A methionine sits in the middle of this binding site on a DUF6694 family lipoprotein from Pseudomonas. Its flexible, oily side chain projects from a helix, and both helices of a 63-residue minibinder gather around it. Every structure and outcome here is computed, and none rests on a binding measurement.

Target sequence: MKRMLLIGLVATLLAGCGDPRLDATTEATLQESTKKVAEKLSPEEKKQFAADLMFIALSNMDLRNKSADAMQQDINSSLNGKTAAELNTLANSIRLEKQKKQREQTLQKQYSAF

Starting binder: EEEEEEEEDELFVELFFRFQKEVREKVKRYQRRGSKGNEEELEELLEEIYELYEDVLREIRNV

Predicted complex (target, then binder):
Amino acid sequence: MKRMLLIGLVATLLAGCGDPRLDATTEATLQESTKKVAEKLSPEEKKQFAADLMFIALSNMDLRNKSADAMQQDINSSLNGKTAAELNTLANSIRLEKQKKQREQTLQKQYSAF
Amino acid sequence: EEEEEEEEDELFVELFFRFQKEVREKVKRYQRRGSKGNEEELEELLEEIYELYEDVLREIRNV
Repeated sequence: MKRMLLIGLVATLLAGCGDPRLDATTEATLQESTKKVAEKLSPEEKKQFAADLMFIALSNMDLRNKSADAMQQDINSSLNGKTAAELNTLANSIRLEKQKKQREQTLQKQYSAF
Repeated sequence: EEEEEEEEDELFVELFFRFQKEVREKVKRYQRRGSKGNEEELEELLEEIYELYEDVLREIRNV
């Protein structure tokens, strides 16, 4: 009896934990969940969160091959279900890839200027 | 004042959704011309979007 009550109490506490996650199933839920995630962040974390959101949105653009709706779906899929920390990890991996491409283009441009 | 903190939170969220809205509008305009668009127009659109991204980043850093 006492063990069953203790287990129930612990389970209740665990069910109430966890960082807020983005819900990108609709535009309205994305807007609401973005506010909820931002509210939990420090000022520095809020700045990083907004930058990460924009960068991920930009990274899902494929103007030659995708419609606006398809790109929005890709953005939503990349955001949906993620915490701010998970978004930061994703954005940083993409930033590293972009930096590698920029470095390669700069070197090629510099050589071809001869 | 609590209004400053709420305004800061709304500013971050508003900046992201404004960026997304402006990008979406630019893309829709380009795609209405998509079968007639060319590489120069695509590159100009990408540069406009990237400049908007950098402008918004600058605003975020200043908050």

That methionine is the target's Met54, and its neighbours Leu53 and Leu58 extend the hydrophobic surface. To one side lie the target's Lys46 and Lys47 and a helix carrying Gln31, Thr34 and Lys35. To the other is a loop bearing Met61, Leu63 and Arg64. Each candidate applies one or more swaps to the best design so far and is compared with it.

## Candidate 1: both helices

With L15I/K28L/Y53W/I60K, the design is predicted to bind worse. No reliable pose emerges, so the new contacts are unknown. The binder's Tyr53 and Ile60 both lay against the target's Met54, and extra bulk or charge there may fit poorly, but the swaps cannot be judged separately.

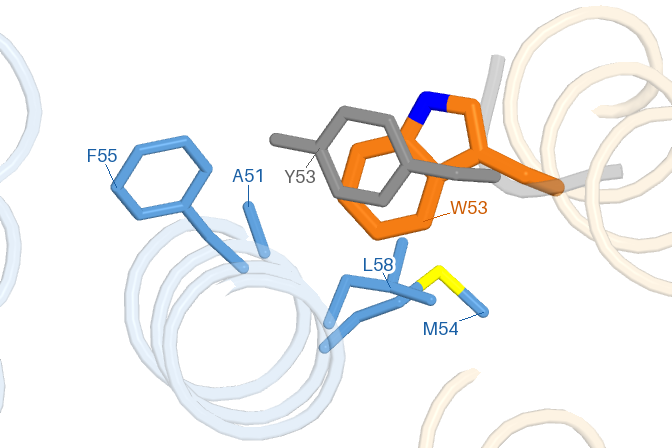
Y53W beside target Ala51, Met54, Phe55 and Leu58, with the old side chain gray, the new one orange and target residues blue. Dashes in these pictures mark polar contacts in a single prediction; the text counts only contacts that most of the models share.

## Candidate 2: position 39

E39F is expected to hurt. The binder's Glu39 formed a salt bridge with the target's Arg64, and with phenylalanine the complex cannot be placed confidently. Losing that charge pairing is a plausible cause.

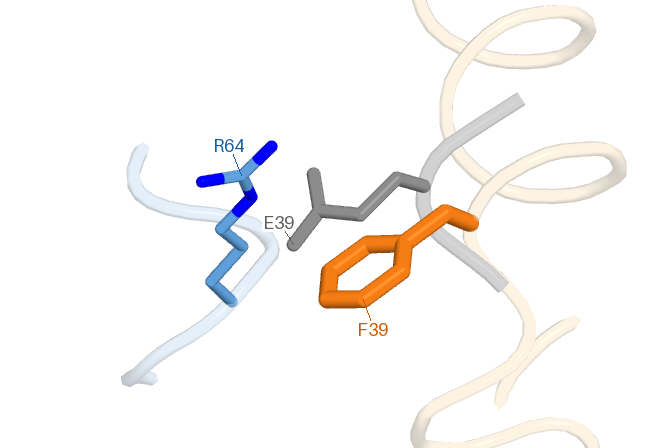
E39F and target Arg64.

## Candidate 3: position 49

I49L is predicted to be tolerated, with no real gain, and is not kept. The binder's Ile49 rested on the target's Met61, whereas leucine only grazes the target's Leu58. Binder Val23 also loses Met61, suggesting that these particular contacts matter little.

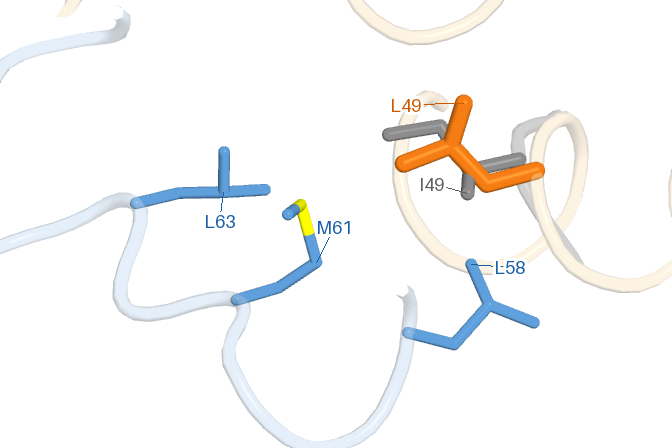
I49L with target Leu58, Met61 and Leu63.

## Candidate 4: position 57

The predicted effect of L57M is positive, making this the best design so far. Like leucine, the new methionine on helix 2 meets the target's Ala51 and Met54, and its unbranched chain may settle between them more easily. Elsewhere, binder Arg24 gains a salt bridge with target Glu27, and binder Val27 reaches target Met71.

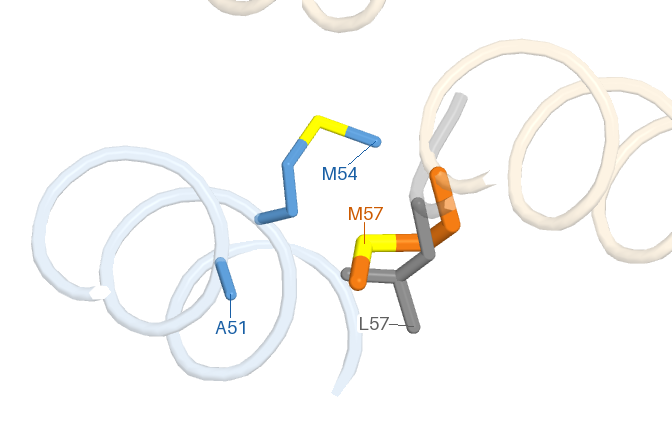
L57M against target Ala51 and Met54.

## Candidate 5: positions 12 and 49

F12P/I49V is expected to be a stronger binder, and both swaps carry forward. Proline, often comfortable at the start of a helix, keeps the phenylalanine's contacts with target Lys46 and Lys47 but gives up Ala50. Binder Val13 gains the target's Phe49 and Ala50, and binder Leu11 replaces Asp9 against Lys46. The new valine only brushes the target's loop. A reseated start of helix 1 could explain the gain, though neither swap is isolated.

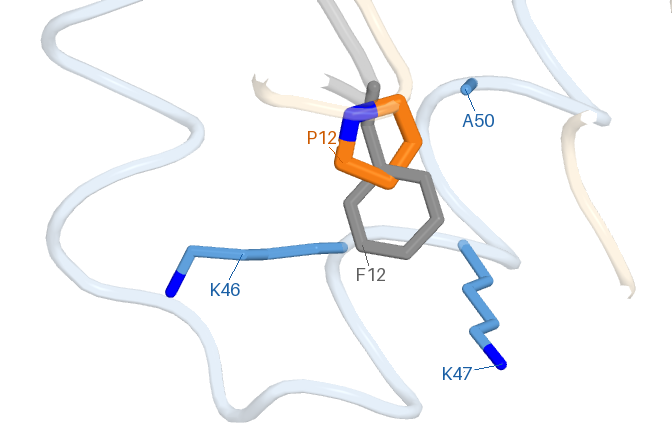
F12P near target Lys46, Lys47 and Ala50.

## Candidate 6: position 19

F19M is predicted to be damaging. The binder's Phe19 spans the target's Met54 and Met61, while methionine holds only Met54. A broad, rigid ring probably covers this patch better than a thin chain.

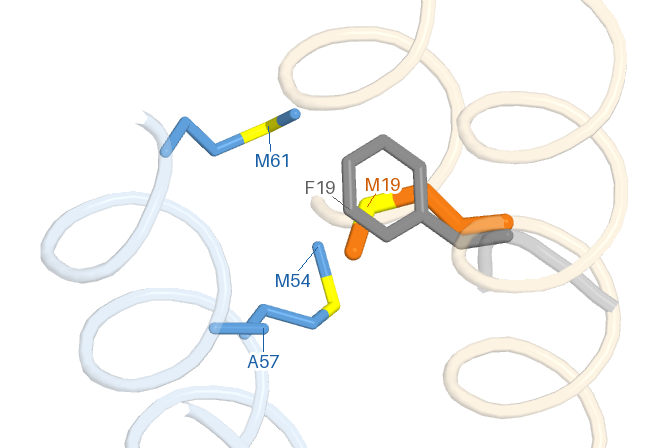
F19M with target Met54, Ala57 and Met61.

## Candidate 7: positions 17, 20 and 61

For F17Y/Q20S/R61H, the predicted effect is negative. Binder Tyr17 adds hydrogen bonds to the target's Thr34 and Gln31 backbone but lacks the phenylalanine's contact with Lys35, and binder Val13 slips off target Thr34 and Ala50. Position 20 stays marginal, and binder His61 retains the backbone hydrogen bond to target Lys47. New hydrogen bonds may not repay lost packing.

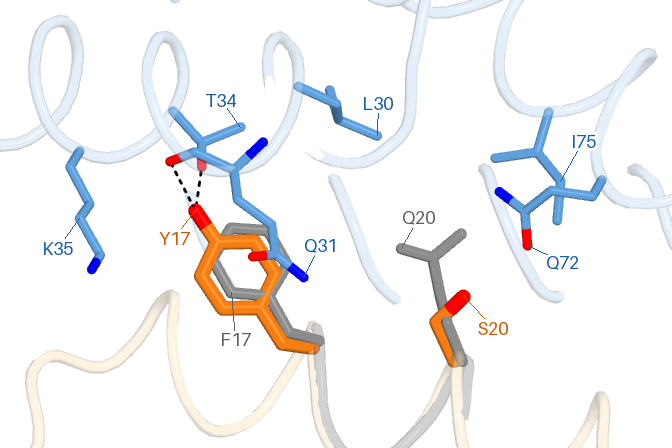
F17Y and Q20S among target Gln31, Thr34, Lys35, Gln72 and Ile75.

## Candidate 8: a larger ring at 19

L11A/F19W/Q31R/L42H is expected to be a weaker binder. The tryptophan adds target Ala57 and Leu58 to the phenylalanine's partners, and the histidine hydrogen-bonds to target Arg64. However, the alanine loses target Lys46, and the arginine only skims the loop. The contacts single out no culprit, and a wider footprint evidently guarantees nothing.

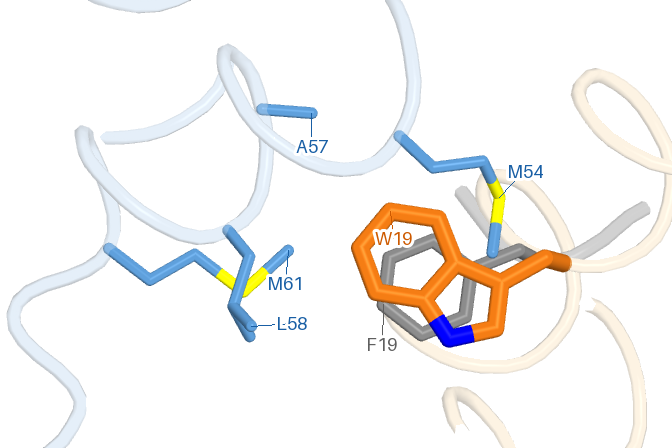
F19W over target Met54, Ala57, Leu58 and Met61.

## Candidate 9: facing the loop

E5F/Q31R/G37P/L46E is predicted to bind better and becomes the best design so far. Where the binder's Gln31 made only glancing contact, arginine now hydrogen-bonds to the backbone of target Leu63, Arg64 and Lys66. Loops expose carbonyl oxygens that suit arginine's donor groups. Binder Glu46 keeps the leucine's contact with Leu63 and adds a salt bridge to Arg64, while Phe5 and Pro37 have no lasting target partners. Q31R also appeared in candidate 8 without these bonds, so its role seems to depend on context.

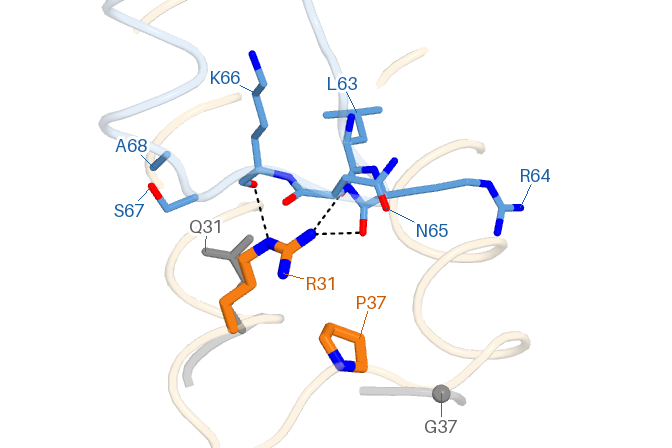
Q31R and G37P by the target stretch from Leu63 to Ala68.

## Candidate 10: polar side chains

P12K/E14D/Y53Q/I60S is predicted to bind far worse. Binder Lys12 puts positive charge beside the target's Lys47, and the shorter Asp14 loses the glutamate's salt bridge to target Lys35. The glutamine gives up target Met54, and the serine leaves target Lys47 and Ala50. Charge repulsion and lost hydrophobic cover could both contribute.

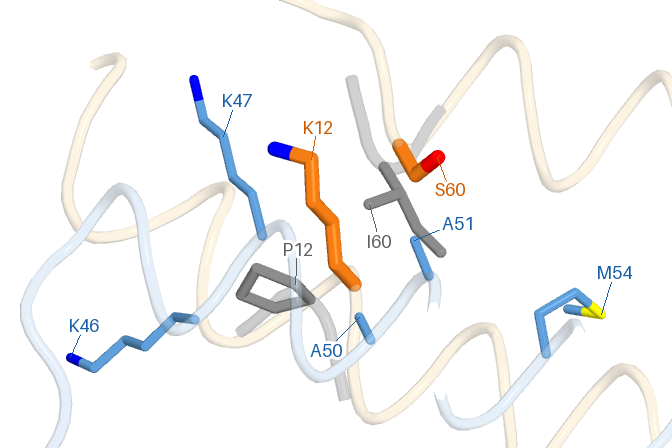
P12K and I60S near target Lys46, Lys47, Ala50, Ala51 and Met54.

## Candidate 11: position 53

On its own, Y53L is expected to hurt. Leucine meets the same target residues as tyrosine, Met54 and Leu58, so the contacts offer no explanation. The aromatic ring may simply fit them more closely.

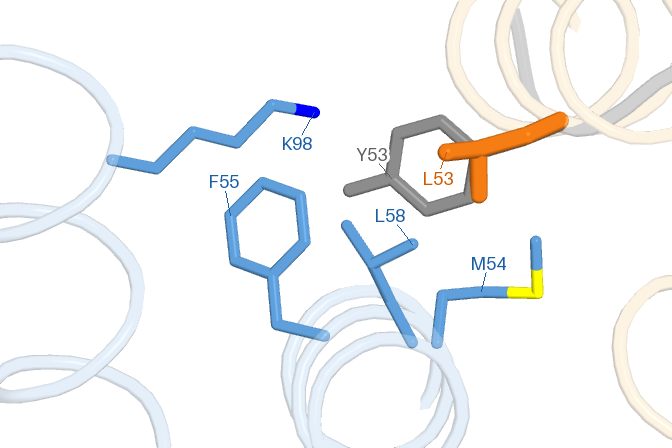
Y53L with target Met54, Phe55 and Leu58.

## Candidate 12: position 19 in a new background

Applied to the updated design, F19M has a strongly negative predicted effect. This time methionine reaches both target Met54 and Met61, as phenylalanine does. The missing contact in candidate 6 therefore cannot be the whole story, and the ring's shape or rigidity is the likelier asset.

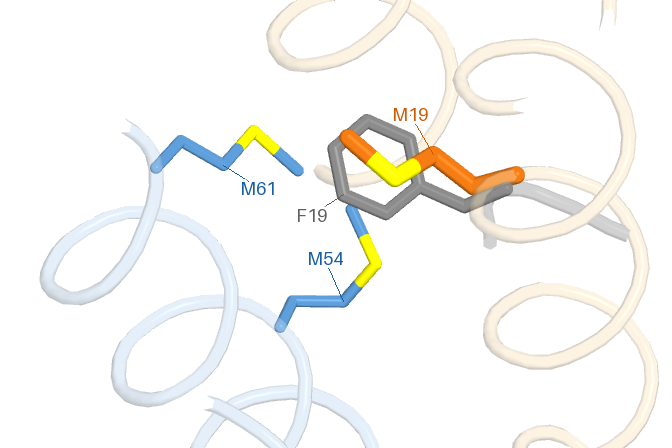
F19M beside target Met54 and Met61.

## Candidate 13: position 46

E46Y leaves predicted binding about the same and is not adopted. Tyrosine stays against the target's Leu63 but loses Arg64, salt bridge included, and binder Arg31 drops its bond to the Leu63 backbone. This salt bridge appears dispensable, perhaps because binder Glu39 also pairs with Arg64.

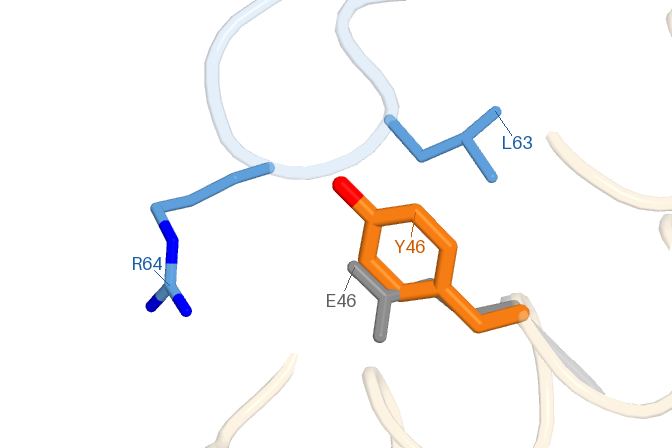
E46Y with target Leu63 and Arg64.

## Candidate 14: positions 3, 23 and 59

E3H/V23A/E59A is predicted to be advantageous, and all three swaps are kept. Binder positions 3 and 59 have no steady partner before or after, and the alanine at 23 touches target Met61 more lightly than valine did. The contacts do not explain the gain, though alanine's preference for helices or the reduced negative charge might.

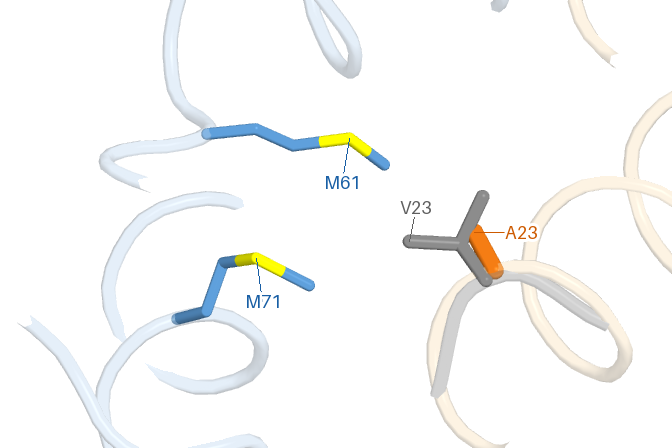
V23A near target Met61 and Met71.

## Candidate 15: positions 13, 17, 39 and 61

The design carrying V13A/F17L/E39F/R61H is predicted to bind worse. Binder Val13 nestled against the target's Thr34, Ala38 and Phe49, whereas alanine makes only faint contact. Leucine at 17 keeps target Gln31 but loses Thr34 and Lys35. The Glu39 salt bridge to target Arg64 also disappears, while the histidine preserves the bond to target Lys47. Thinner packing and the lost charge pair are both suspects.

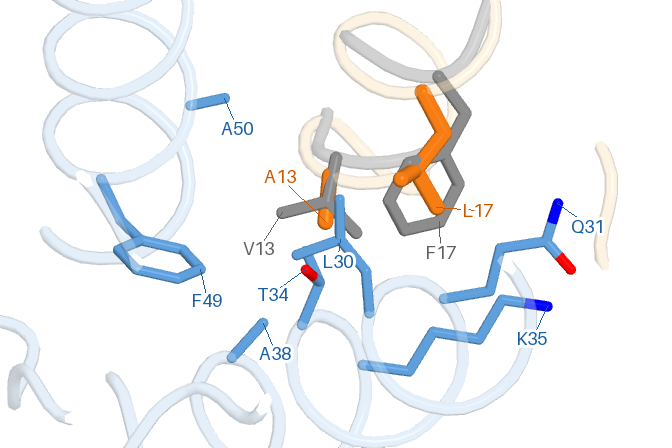
V13A and F17L facing target Gln31, Thr34, Lys35, Ala38 and Phe49.

## Candidate 16: positions 19, 24, 46 and 61

F19I/R24L/E46R/R61Q is expected to be a much weaker binder. Isoleucine fails to hold the target's Met54 or Met61. Leucine finds target Met61, Met71 and Gln72 but sacrifices the salt bridge to Asp69. The new arginine cannot pair with target Arg64, and glutamine loses the bond to target Lys47. The loss at 19 fits the earlier single swaps, but the blame may be shared.

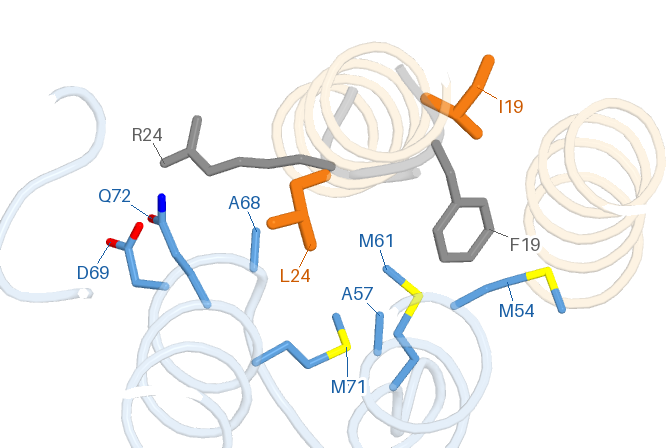
R24L and F19I with target Met54, Met61, Asp69, Met71 and Gln72.

## Candidate 17: positions 16, 17, 39 and 60

F16T/F17Y/E39Y/I60R is predicted to be highly damaging, and no trustworthy pose results. The binder's Phe16 covered target Leu53 and Met54, and its Ile60 lay against Lys47, Ala50 and Met54. A small polar group and a positive charge probably suit those spots badly, although the changes at 17 and 39 also alter interface residues.

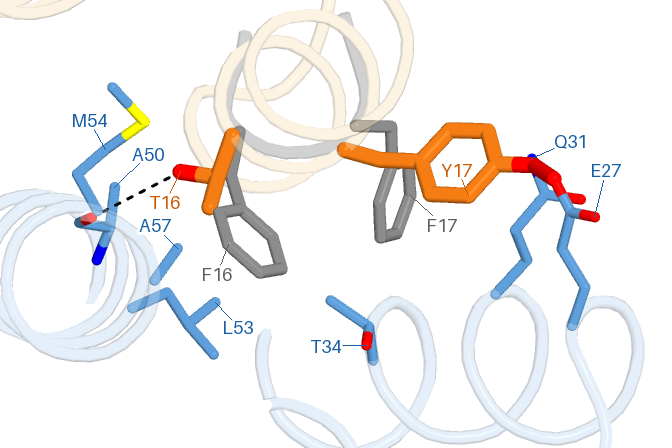
F17Y and F16T near target Gln31, Thr34, Leu53 and Met54.

## Candidate 18: positions 17 and 60

The predicted effect of F17Y/I60A is negative. Here tyrosine makes no lasting contact with the target helix that phenylalanine gripped, and alanine scarcely reaches target Lys47 and Met54. Binder Glu14 loses its salt bridge to target Lys35. A new hydrogen bond from binder Gln20 to target Gln72 apparently does not compensate.

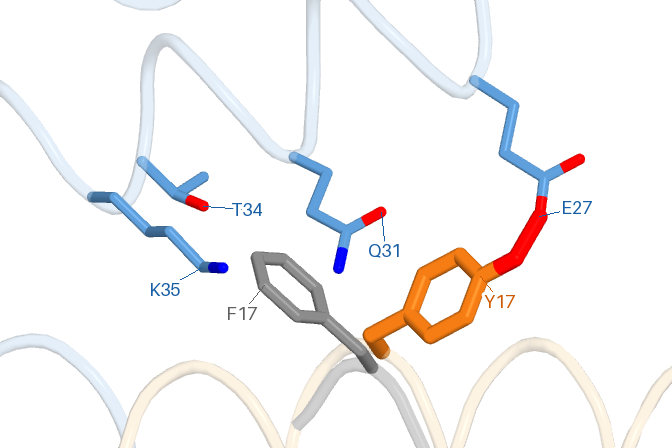
F17Y beside target Gln31, Thr34 and Lys35.

## Candidate 19: position 16

F16L is predicted to bind worse. Leucine still meets the target's Leu53 and Met54, but binder Val13 loses target Ala38 and binder Ile60 loses Met54. The larger ring may help seat its neighbours.

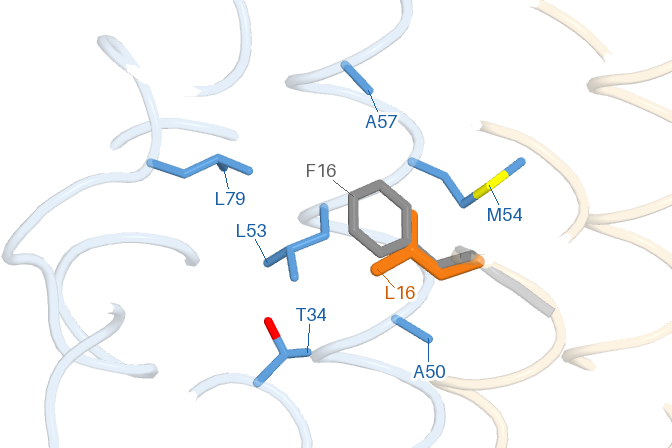
F16L with target Thr34, Ala50, Leu53 and Met54.

## The resulting design

Candidate 14 is the best overall. It combines L57M, F12P/I49V, E5F/Q31R/G37P/L46E and E3H/V23A/E59A, has a confidently modelled interface, and is predicted to bind far better than the start.

Final binder: EEHEFEEEDELPVELFFRFQKEAREKVKRYRRRGSKPNEEELEELEEEVYELYEDVMRAIRNV

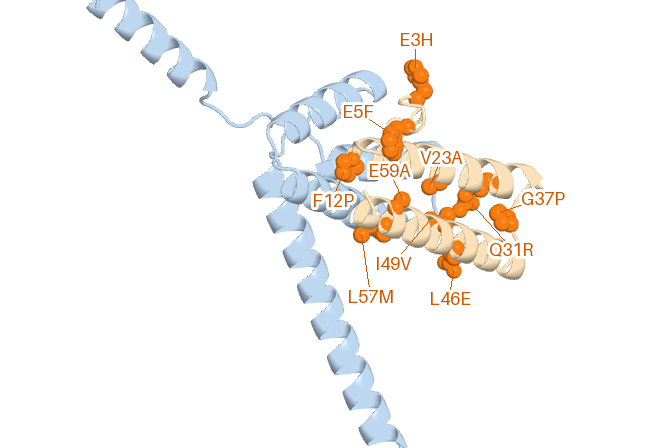
The final complex, with the target pale blue, the binder pale orange and side chains that differ from the start as orange spheres.

## What this target wants

Above all, the predictions favor a hydrophobic collar around the target's Met54. Single swaps support aromatic rings at binder positions 16, 19 and 53, and methionine at 57. Ile60 completes the collar, and Val13 and Phe17 cover the target helix around Thr34, though the evidence for these comes from combined swaps.

At the edges, the predictions favor matching polar groups: binder Glu39 for target Arg64, and more tentatively Glu14 for Lys35, Arg24 for Asp69 and Arg31 for the loop backbone. Proline fits at binder position 12, and positions 46 and 49 allow some variety.

The changes to avoid are replacing the central rings with aliphatic chains, shrinking the hydrophobic side chains at 13, 17 and 60, and, less certainly, putting tyrosine at 17 or positive charge beside the target's Lys47.